User: The target is the addiction module toxin RelE from Pseudomonadota: MLCVLDCWSGCVQLKIEWSETALQNLDEIIGYIFEANPTAALSMIDLVKDAAQNLAAMPYLGRIGRCSGTRELIVHPNYIIVYKVNIYSIVIVNVLHTRQLYPTI

My starting binder is this nanobody: QVQLVETGGGLVQPGGSLRLSCTASGFTFSRYGMNWVRQAPGKGLEWLSGISGFSQLTSYADSVKGRFTISRDNAKNTLYLQMNSLQPDDTAVYFCARSKRSGYGSNPGRYAYWGQGTQVTVSS

Modelled complex:
């Protein structure tokens, strides 16, 4: 939102980078959903991609994460994005079910 | 047996376009990330782009960002690379390579399965 305001014309949005773990876990979630409901799987991909892209302009939307140095963005009642904010980028470090226990990063 | 076969290479003039294809067999294509890598004459391997399996998230090396587009058709077991605005320094053998899992990574040394490559030559 801030980067679309006239006073922010030409502002630099953070780049979105996906860790290999995040790519893998997202794909396992989507693949599981796809087997039962391809339409729901496609909708979930778009939802997660859009939520991740919002972090480029609003890096602190997510709450402080369970792992040190991370934040969590709830993108669906059942799914969260775990991410880090760097100087020039947002690194998506994981995508998890909201009730899933996840290991210390 | 895992098999990857590249097609679509050839000779093109500077500024031209080519579309490479990579047909996969011997594994469940949608469960694996796929990559494009090239090797210019006398040079090492250069990762160009990757695409994840189901989610089809993509990434590009800076050298090709904006000119090349990776895509995949999981129903046809086919990976694509659309190459636009080709220049002589894009001349190389282009390979598709399968990641170990559903994501992708920019380190070609970590791929176990490769195609035979297809030659792309950009010359006047």

Where does it sit on the target?

Reply: Mainly along the target helix carrying E20, L23, Q24, D27 and I30. In the binder's CDR2 loop, G53, F54 and S55 hydrogen-bond to target D27, while L57 reaches target W18 on a strand. In CDR3, R101 meets target Q24, Y104 lies against target L23, and R110 forms a salt bridge with target E20. Numbering is sequential along each chain, not an antibody scheme. All structures and binding effects here are computed predictions, not laboratory measurements.

User: What happens to binding if we go with L57I?

Reply: It is predicted to improve. Isoleucine keeps leucine's contacts with target W18 and L23 but leaves target K49, which gains a backbone hydrogen bond with binder S55. Branching nearer the backbone may help the loop settle. This mutant becomes the template, the best design so far and the basis for further substitutions.

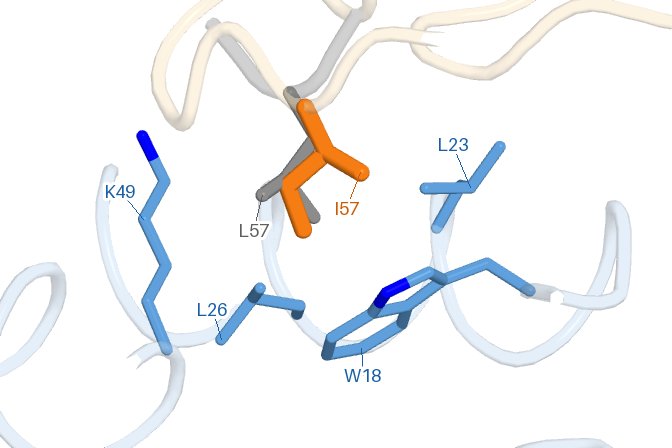
L57I is shown with the old side chain gray, the new one orange, and target W18, L23, L26 and K49 blue. Dashes in these pictures mark polar contacts in a single prediction; some don't hold up in repeat predictions, and the text doesn't count them.

User: Hypothetically, would S55N make this binder worse or better?

Reply: Far worse, by prediction. Serine touches target L26 and hydrogen-bonds to target D27 and K49, whereas the mutant cannot be placed reliably. Asparagine is also polar, but probably too large for this spot.

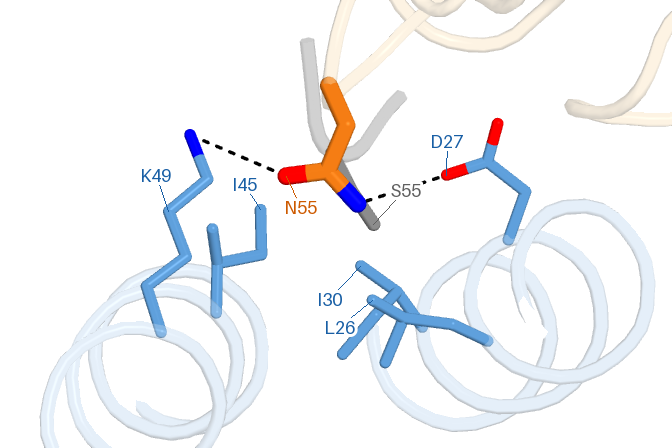
S55N is shown with target L26, D27, I30, I45 and K49.

User: Can I order Y104M without worrying about losing binding?

Reply: No, binding is expected to drop. Both side chains rest against target L23, so the contacts alone don't explain it. A flat ring may cover that leucine better than a flexible chain.

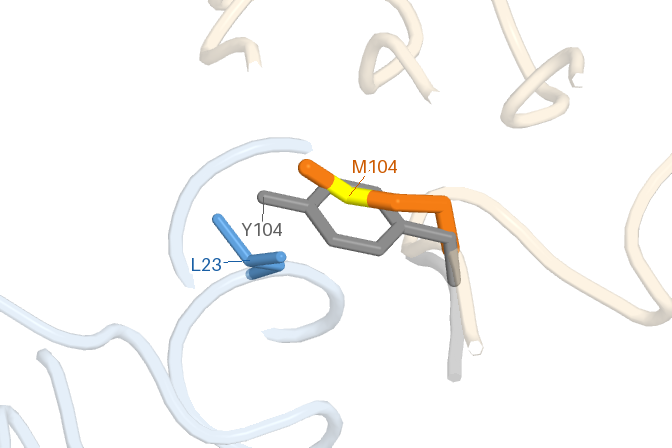
Y104M appears beside target L23.

User: I need a binder at least as good as the template. Does G103N clear that bar?

Reply: No, it is predicted to fall short. Glycine only grazes target L23 and Q24, and asparagine makes fuller contact with L23. That gain may cost the loop a conformation that glycine adopts easily.

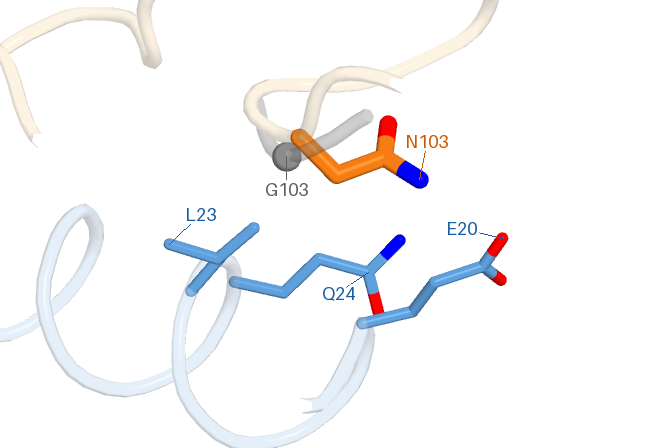
G103N is drawn with target E20, L23 and Q24.

User: What happens if we combine I57L and S102N?

Reply: Predicted binding gets much weaker. In the template, I57 touches target W18 and L23, while S102 hydrogen-bonds to target Q24 and lies against D27. The mutant has no dependable bound structure. Since I57L merely restores the starting leucine, which allows a complex, the bulkier residue at 102 is the likely main cause.

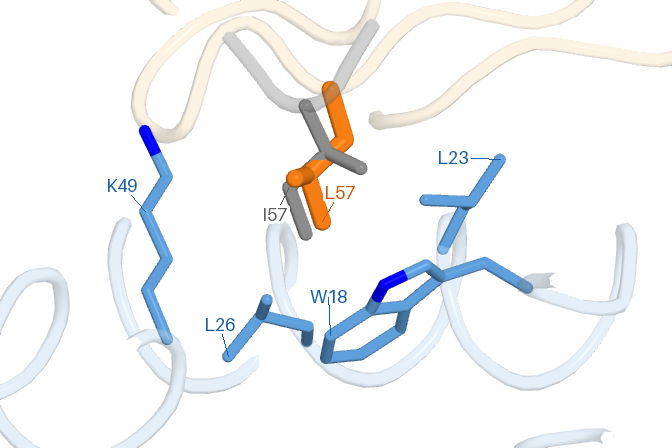
I57L is shown with target W18, L23, L26 and K49.

User: Would Y104W make binding worse or better?

Reply: Worse, as modelled. Tryptophan still meets target L23, but the salt bridge from binder R110 to target E20 disappears. The larger ring may shift CDR3, though that lost bridge need not be the cause.

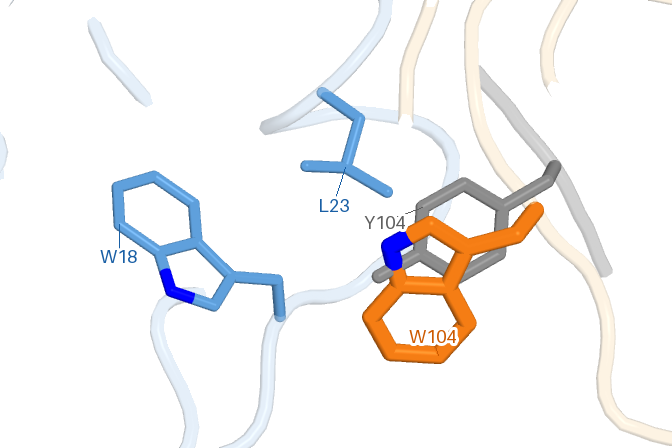
Y104W appears with target W18 and L23.

User: Is R110E safe to order?

Reply: Yes, predicted binding holds about steady. Arginine's salt bridge with target E20 goes, and glutamate finds no lasting contact, suggesting that the bridge contributes little. With no clear gain, the template keeps R110.

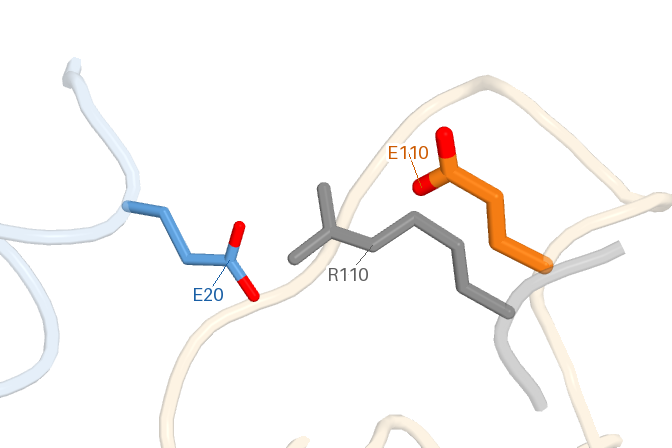
R110E is drawn with target E20.

User: Does F54T with G103P at least match the template?

Reply: No, it is predicted to fall far short, with no trustworthy placement. F54 covers target I30 and G31 and makes a backbone hydrogen bond to D27, while binder G103 skims target L23 and Q24. Threonine offers less hydrophobic surface and proline restricts the backbone, so either could be responsible.

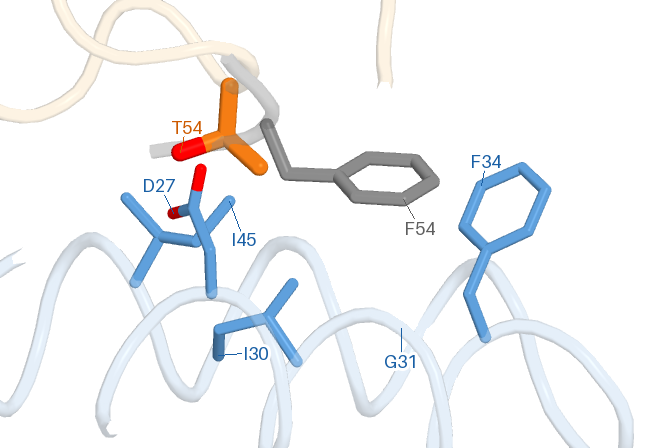
F54T, laid onto the template's pose, is shown with target D27, I30, G31, F34 and I45.

User: What does R101S plus S102Q do to binding?

Reply: It weakens sharply in the prediction. Both original residues hydrogen-bond to target Q24, and S102 also touches target D27. No reliable complex emerges for the mutant. Shortening one side chain and lengthening the other may undo that fit, but their effects can't be separated.

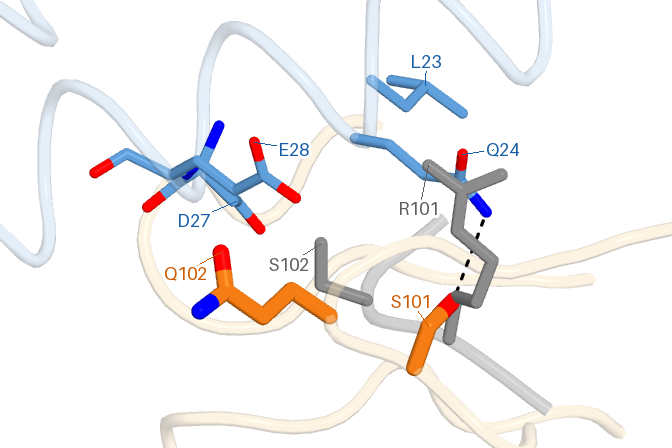
R101S and S102Q appear with target L23, Q24, D27 and E28.

User: Hypothetically, is F54L worse or better?

Reply: Better, by prediction. Leucine keeps the backbone hydrogen bond to target D27 and the contact with I30, but no longer reaches target G31. Binder R110 also loses its bridge to target E20. A smaller hydrophobic side chain may sit more comfortably against the helix. The template now carries L57I and F54L.

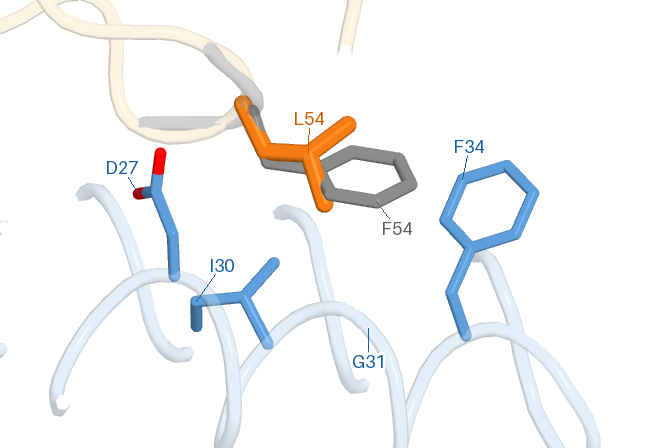
F54L is shown with target D27, I30, G31 and F34.

User: Can I order G53L without risking binding?

Reply: No, a large loss is expected. Glycine makes a backbone hydrogen bond to target D27, and with leucine the binding position becomes uncertain. Such a close approach probably leaves no room for a large side chain.

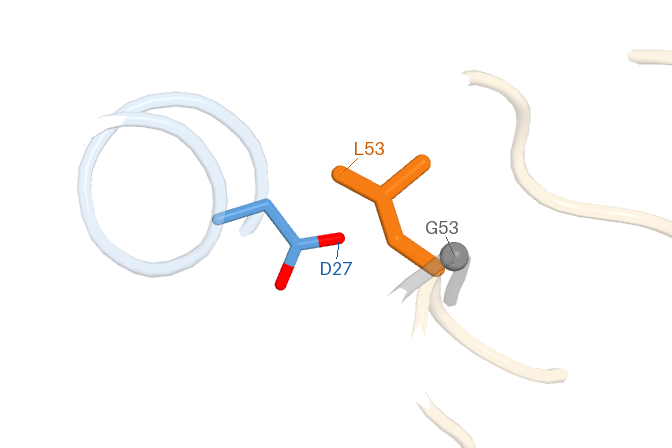
G53L, overlaid on the template's pose, appears with target D27.

User: Is S52T at least as good as the template?

Reply: No, its computed binding is far worse. Serine only brushes target L23 and D27. Threonine presses against L23, and binder R110 regains its bridge to target E20. These added contacts don't explain the loss, though the extra methyl group might crowd CDR2.

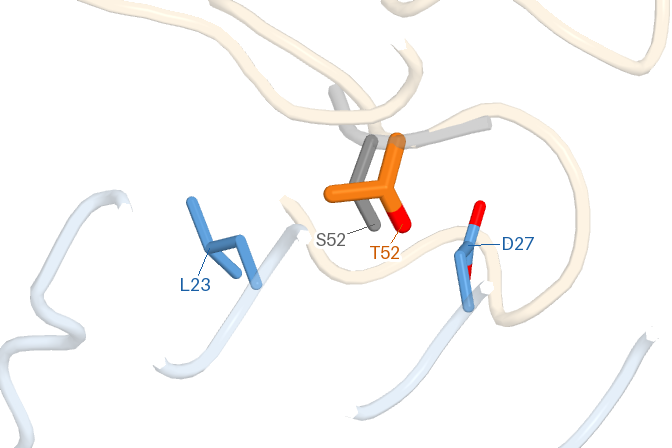
S52T is drawn with target L23 and D27.

User: What happens if we go with R101L?

Reply: Predicted binding gets much weaker. Arginine lies along target Q24 and hydrogen-bonds to it, while the mutant has no convincing bound arrangement. Leucine's side chain cannot make that bond, which may matter on this polar patch.

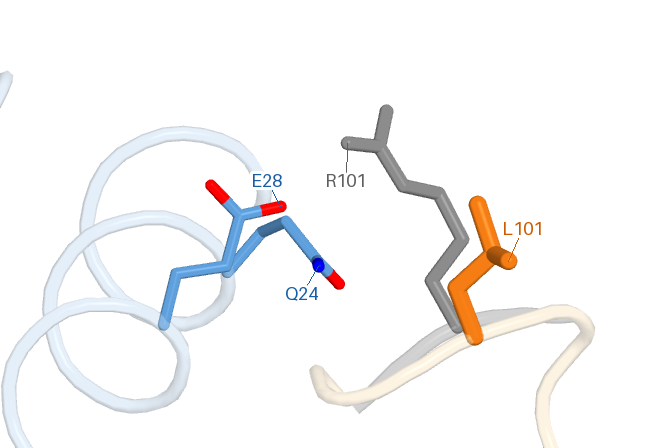
R101L, laid onto the template's pose, is shown with target Q24 and E28.

User: Would S55G together with Y104F help or hurt?

Reply: It is predicted to hurt badly, leaving no reliable complex. Glycine removes the serine side chain that sits by target L26 and bonds to D27. Phenylalanine keeps the ring that meets target L23 but lacks the hydroxyl. Losing serine seems more disruptive chemically, but neither substitution is isolated.

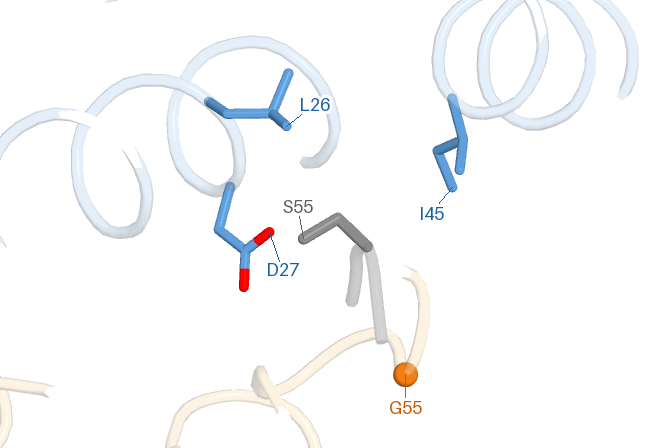
S55G, overlaid on the template's pose, appears with target L26, D27 and I45.

User: Could I order R101H and keep binding?

Reply: No, expect a steep drop. The prediction gives no firm placement for this mutant. Histidine can form hydrogen bonds, but it is shorter than arginine and mostly uncharged, so it may not reproduce the contact with target Q24.

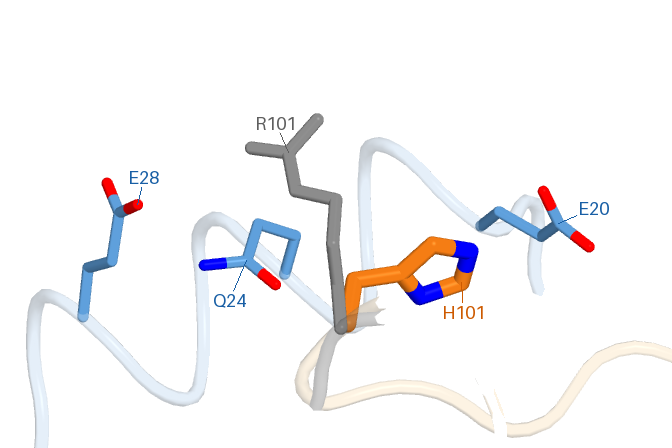
R101H, laid onto the template's pose, is drawn with target E20, Q24 and E28.

User: Does R101F meet the template's standard?

Reply: No, it is modelled as far weaker, again without a dependable complex. A rigid, nonpolar ring seems a poor replacement for arginine's long, charged chain beside target Q24.

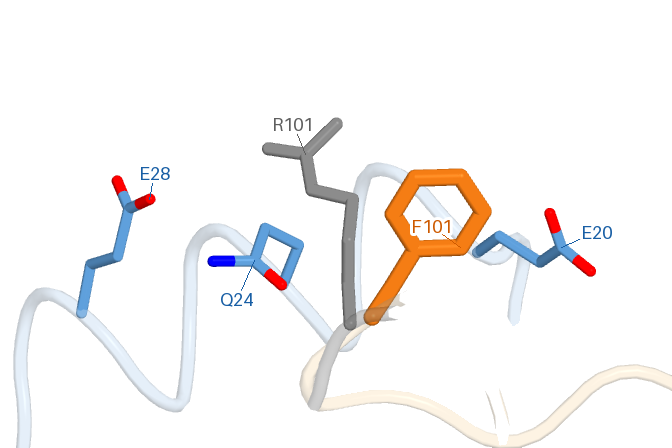
R101F, overlaid on the template's pose, is shown with target E20, Q24 and E28.

User: What happens to binding with T58S and R110E together?

Reply: It is predicted to improve. Neither threonine nor serine at 58 holds a target contact. R110 has none in this template either, and E110 lies near the like-charged target E20, so direct contacts don't explain the gain.

Elsewhere, binder S52 now meets target L23, binder L54 leans on target D27, and binder G103 gains a backbone hydrogen bond to target Q24, while binder S102 loses a bond to that residue. The loops may be settling differently. R110E alone is neutral on an earlier template and T58S never appears alone, so the credit stays with the pair. Both join the template.

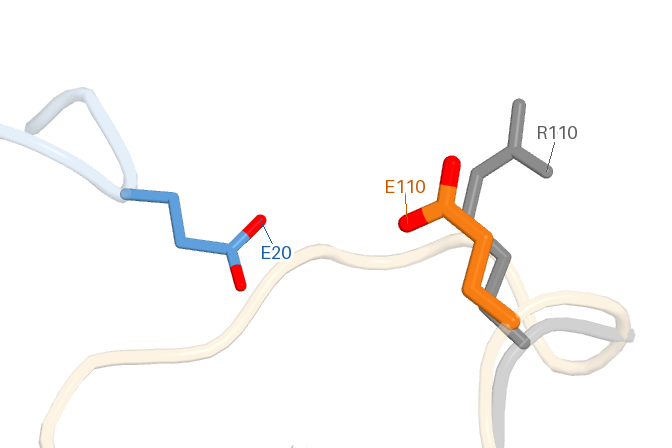
R110E appears beside target E20.

User: Would L54F with G103A make the binder worse or better?

Reply: Much worse, by prediction. Phenylalanine keeps target I30 and the backbone bond to D27, trading leucine's other D27 contact for target G31 and F34. Alanine touches target E20, L23 and Q24 but lacks glycine's backbone bond to Q24. Binder S52 also leaves target L23, and binder S102 loses its hydrogen bond to target D27. Added bulk may displace these close interactions, though the blame can't be divided. Neither substitution is kept.

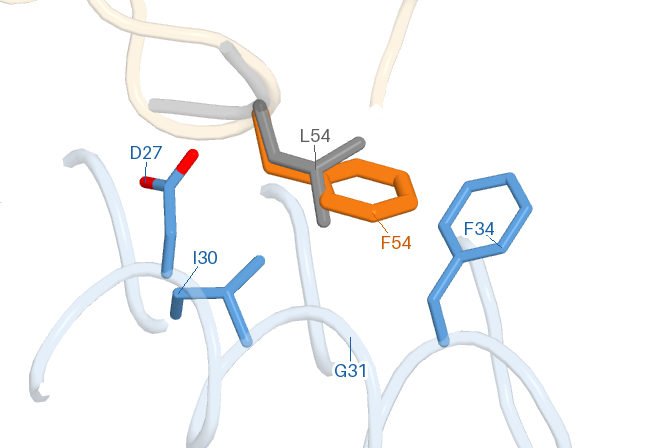
L54F is shown with target D27, I30, G31 and F34.

User: Which design is best overall?

Reply: The one carrying F54L, L57I, T58S and R110E. It is predicted to bind far better than the start, and its interface is modelled with confidence. Its sequence is: QVQLVETGGGLVQPGGSLRLSCTASGFTFSRYGMNWVRQAPGKGLEWLSGISGLSQISSYADSVKGRFTISRDNAKNTLYLQMNSLQPDDTAVYFCARSKRSGYGSNPGEYAYWGQGTQVTVSS

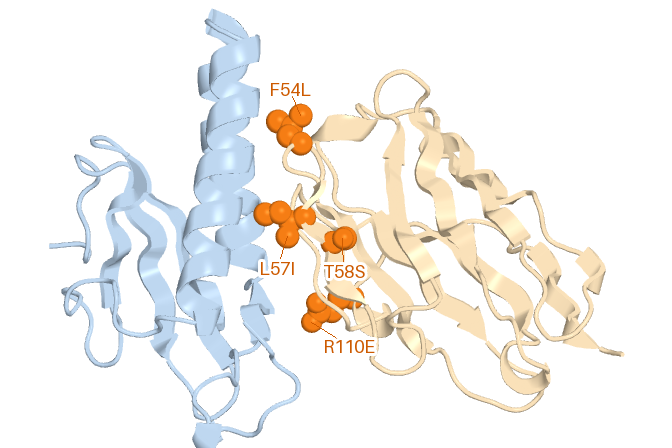
The final complex shows the target in pale blue and the binder in pale orange, with side chains that differ from the start as orange spheres.

User: So what does this target want from a binder?

Reply: The predictions favor small residues that hydrogen-bond closely to the helix. Binder G53, S55 and S102 engage target D27, while binder S102 and G103 make backbone bonds to target Q24. Around them, the preferred hydrophobic residues are leucine at 54 against target I30, isoleucine at 57 against target W18 and L23, and tyrosine at 104 against target L23. Beside target Q24, arginine at 101 is strongly favored over leucine, histidine or phenylalanine.

A salt bridge from binder 110 to target E20 appears dispensable, and binder S58 with E110 is favored as a pair. The predictions argue against enlarging binder positions 52, 53, 55, 102 and 103, even where a larger side chain adds contact with the target.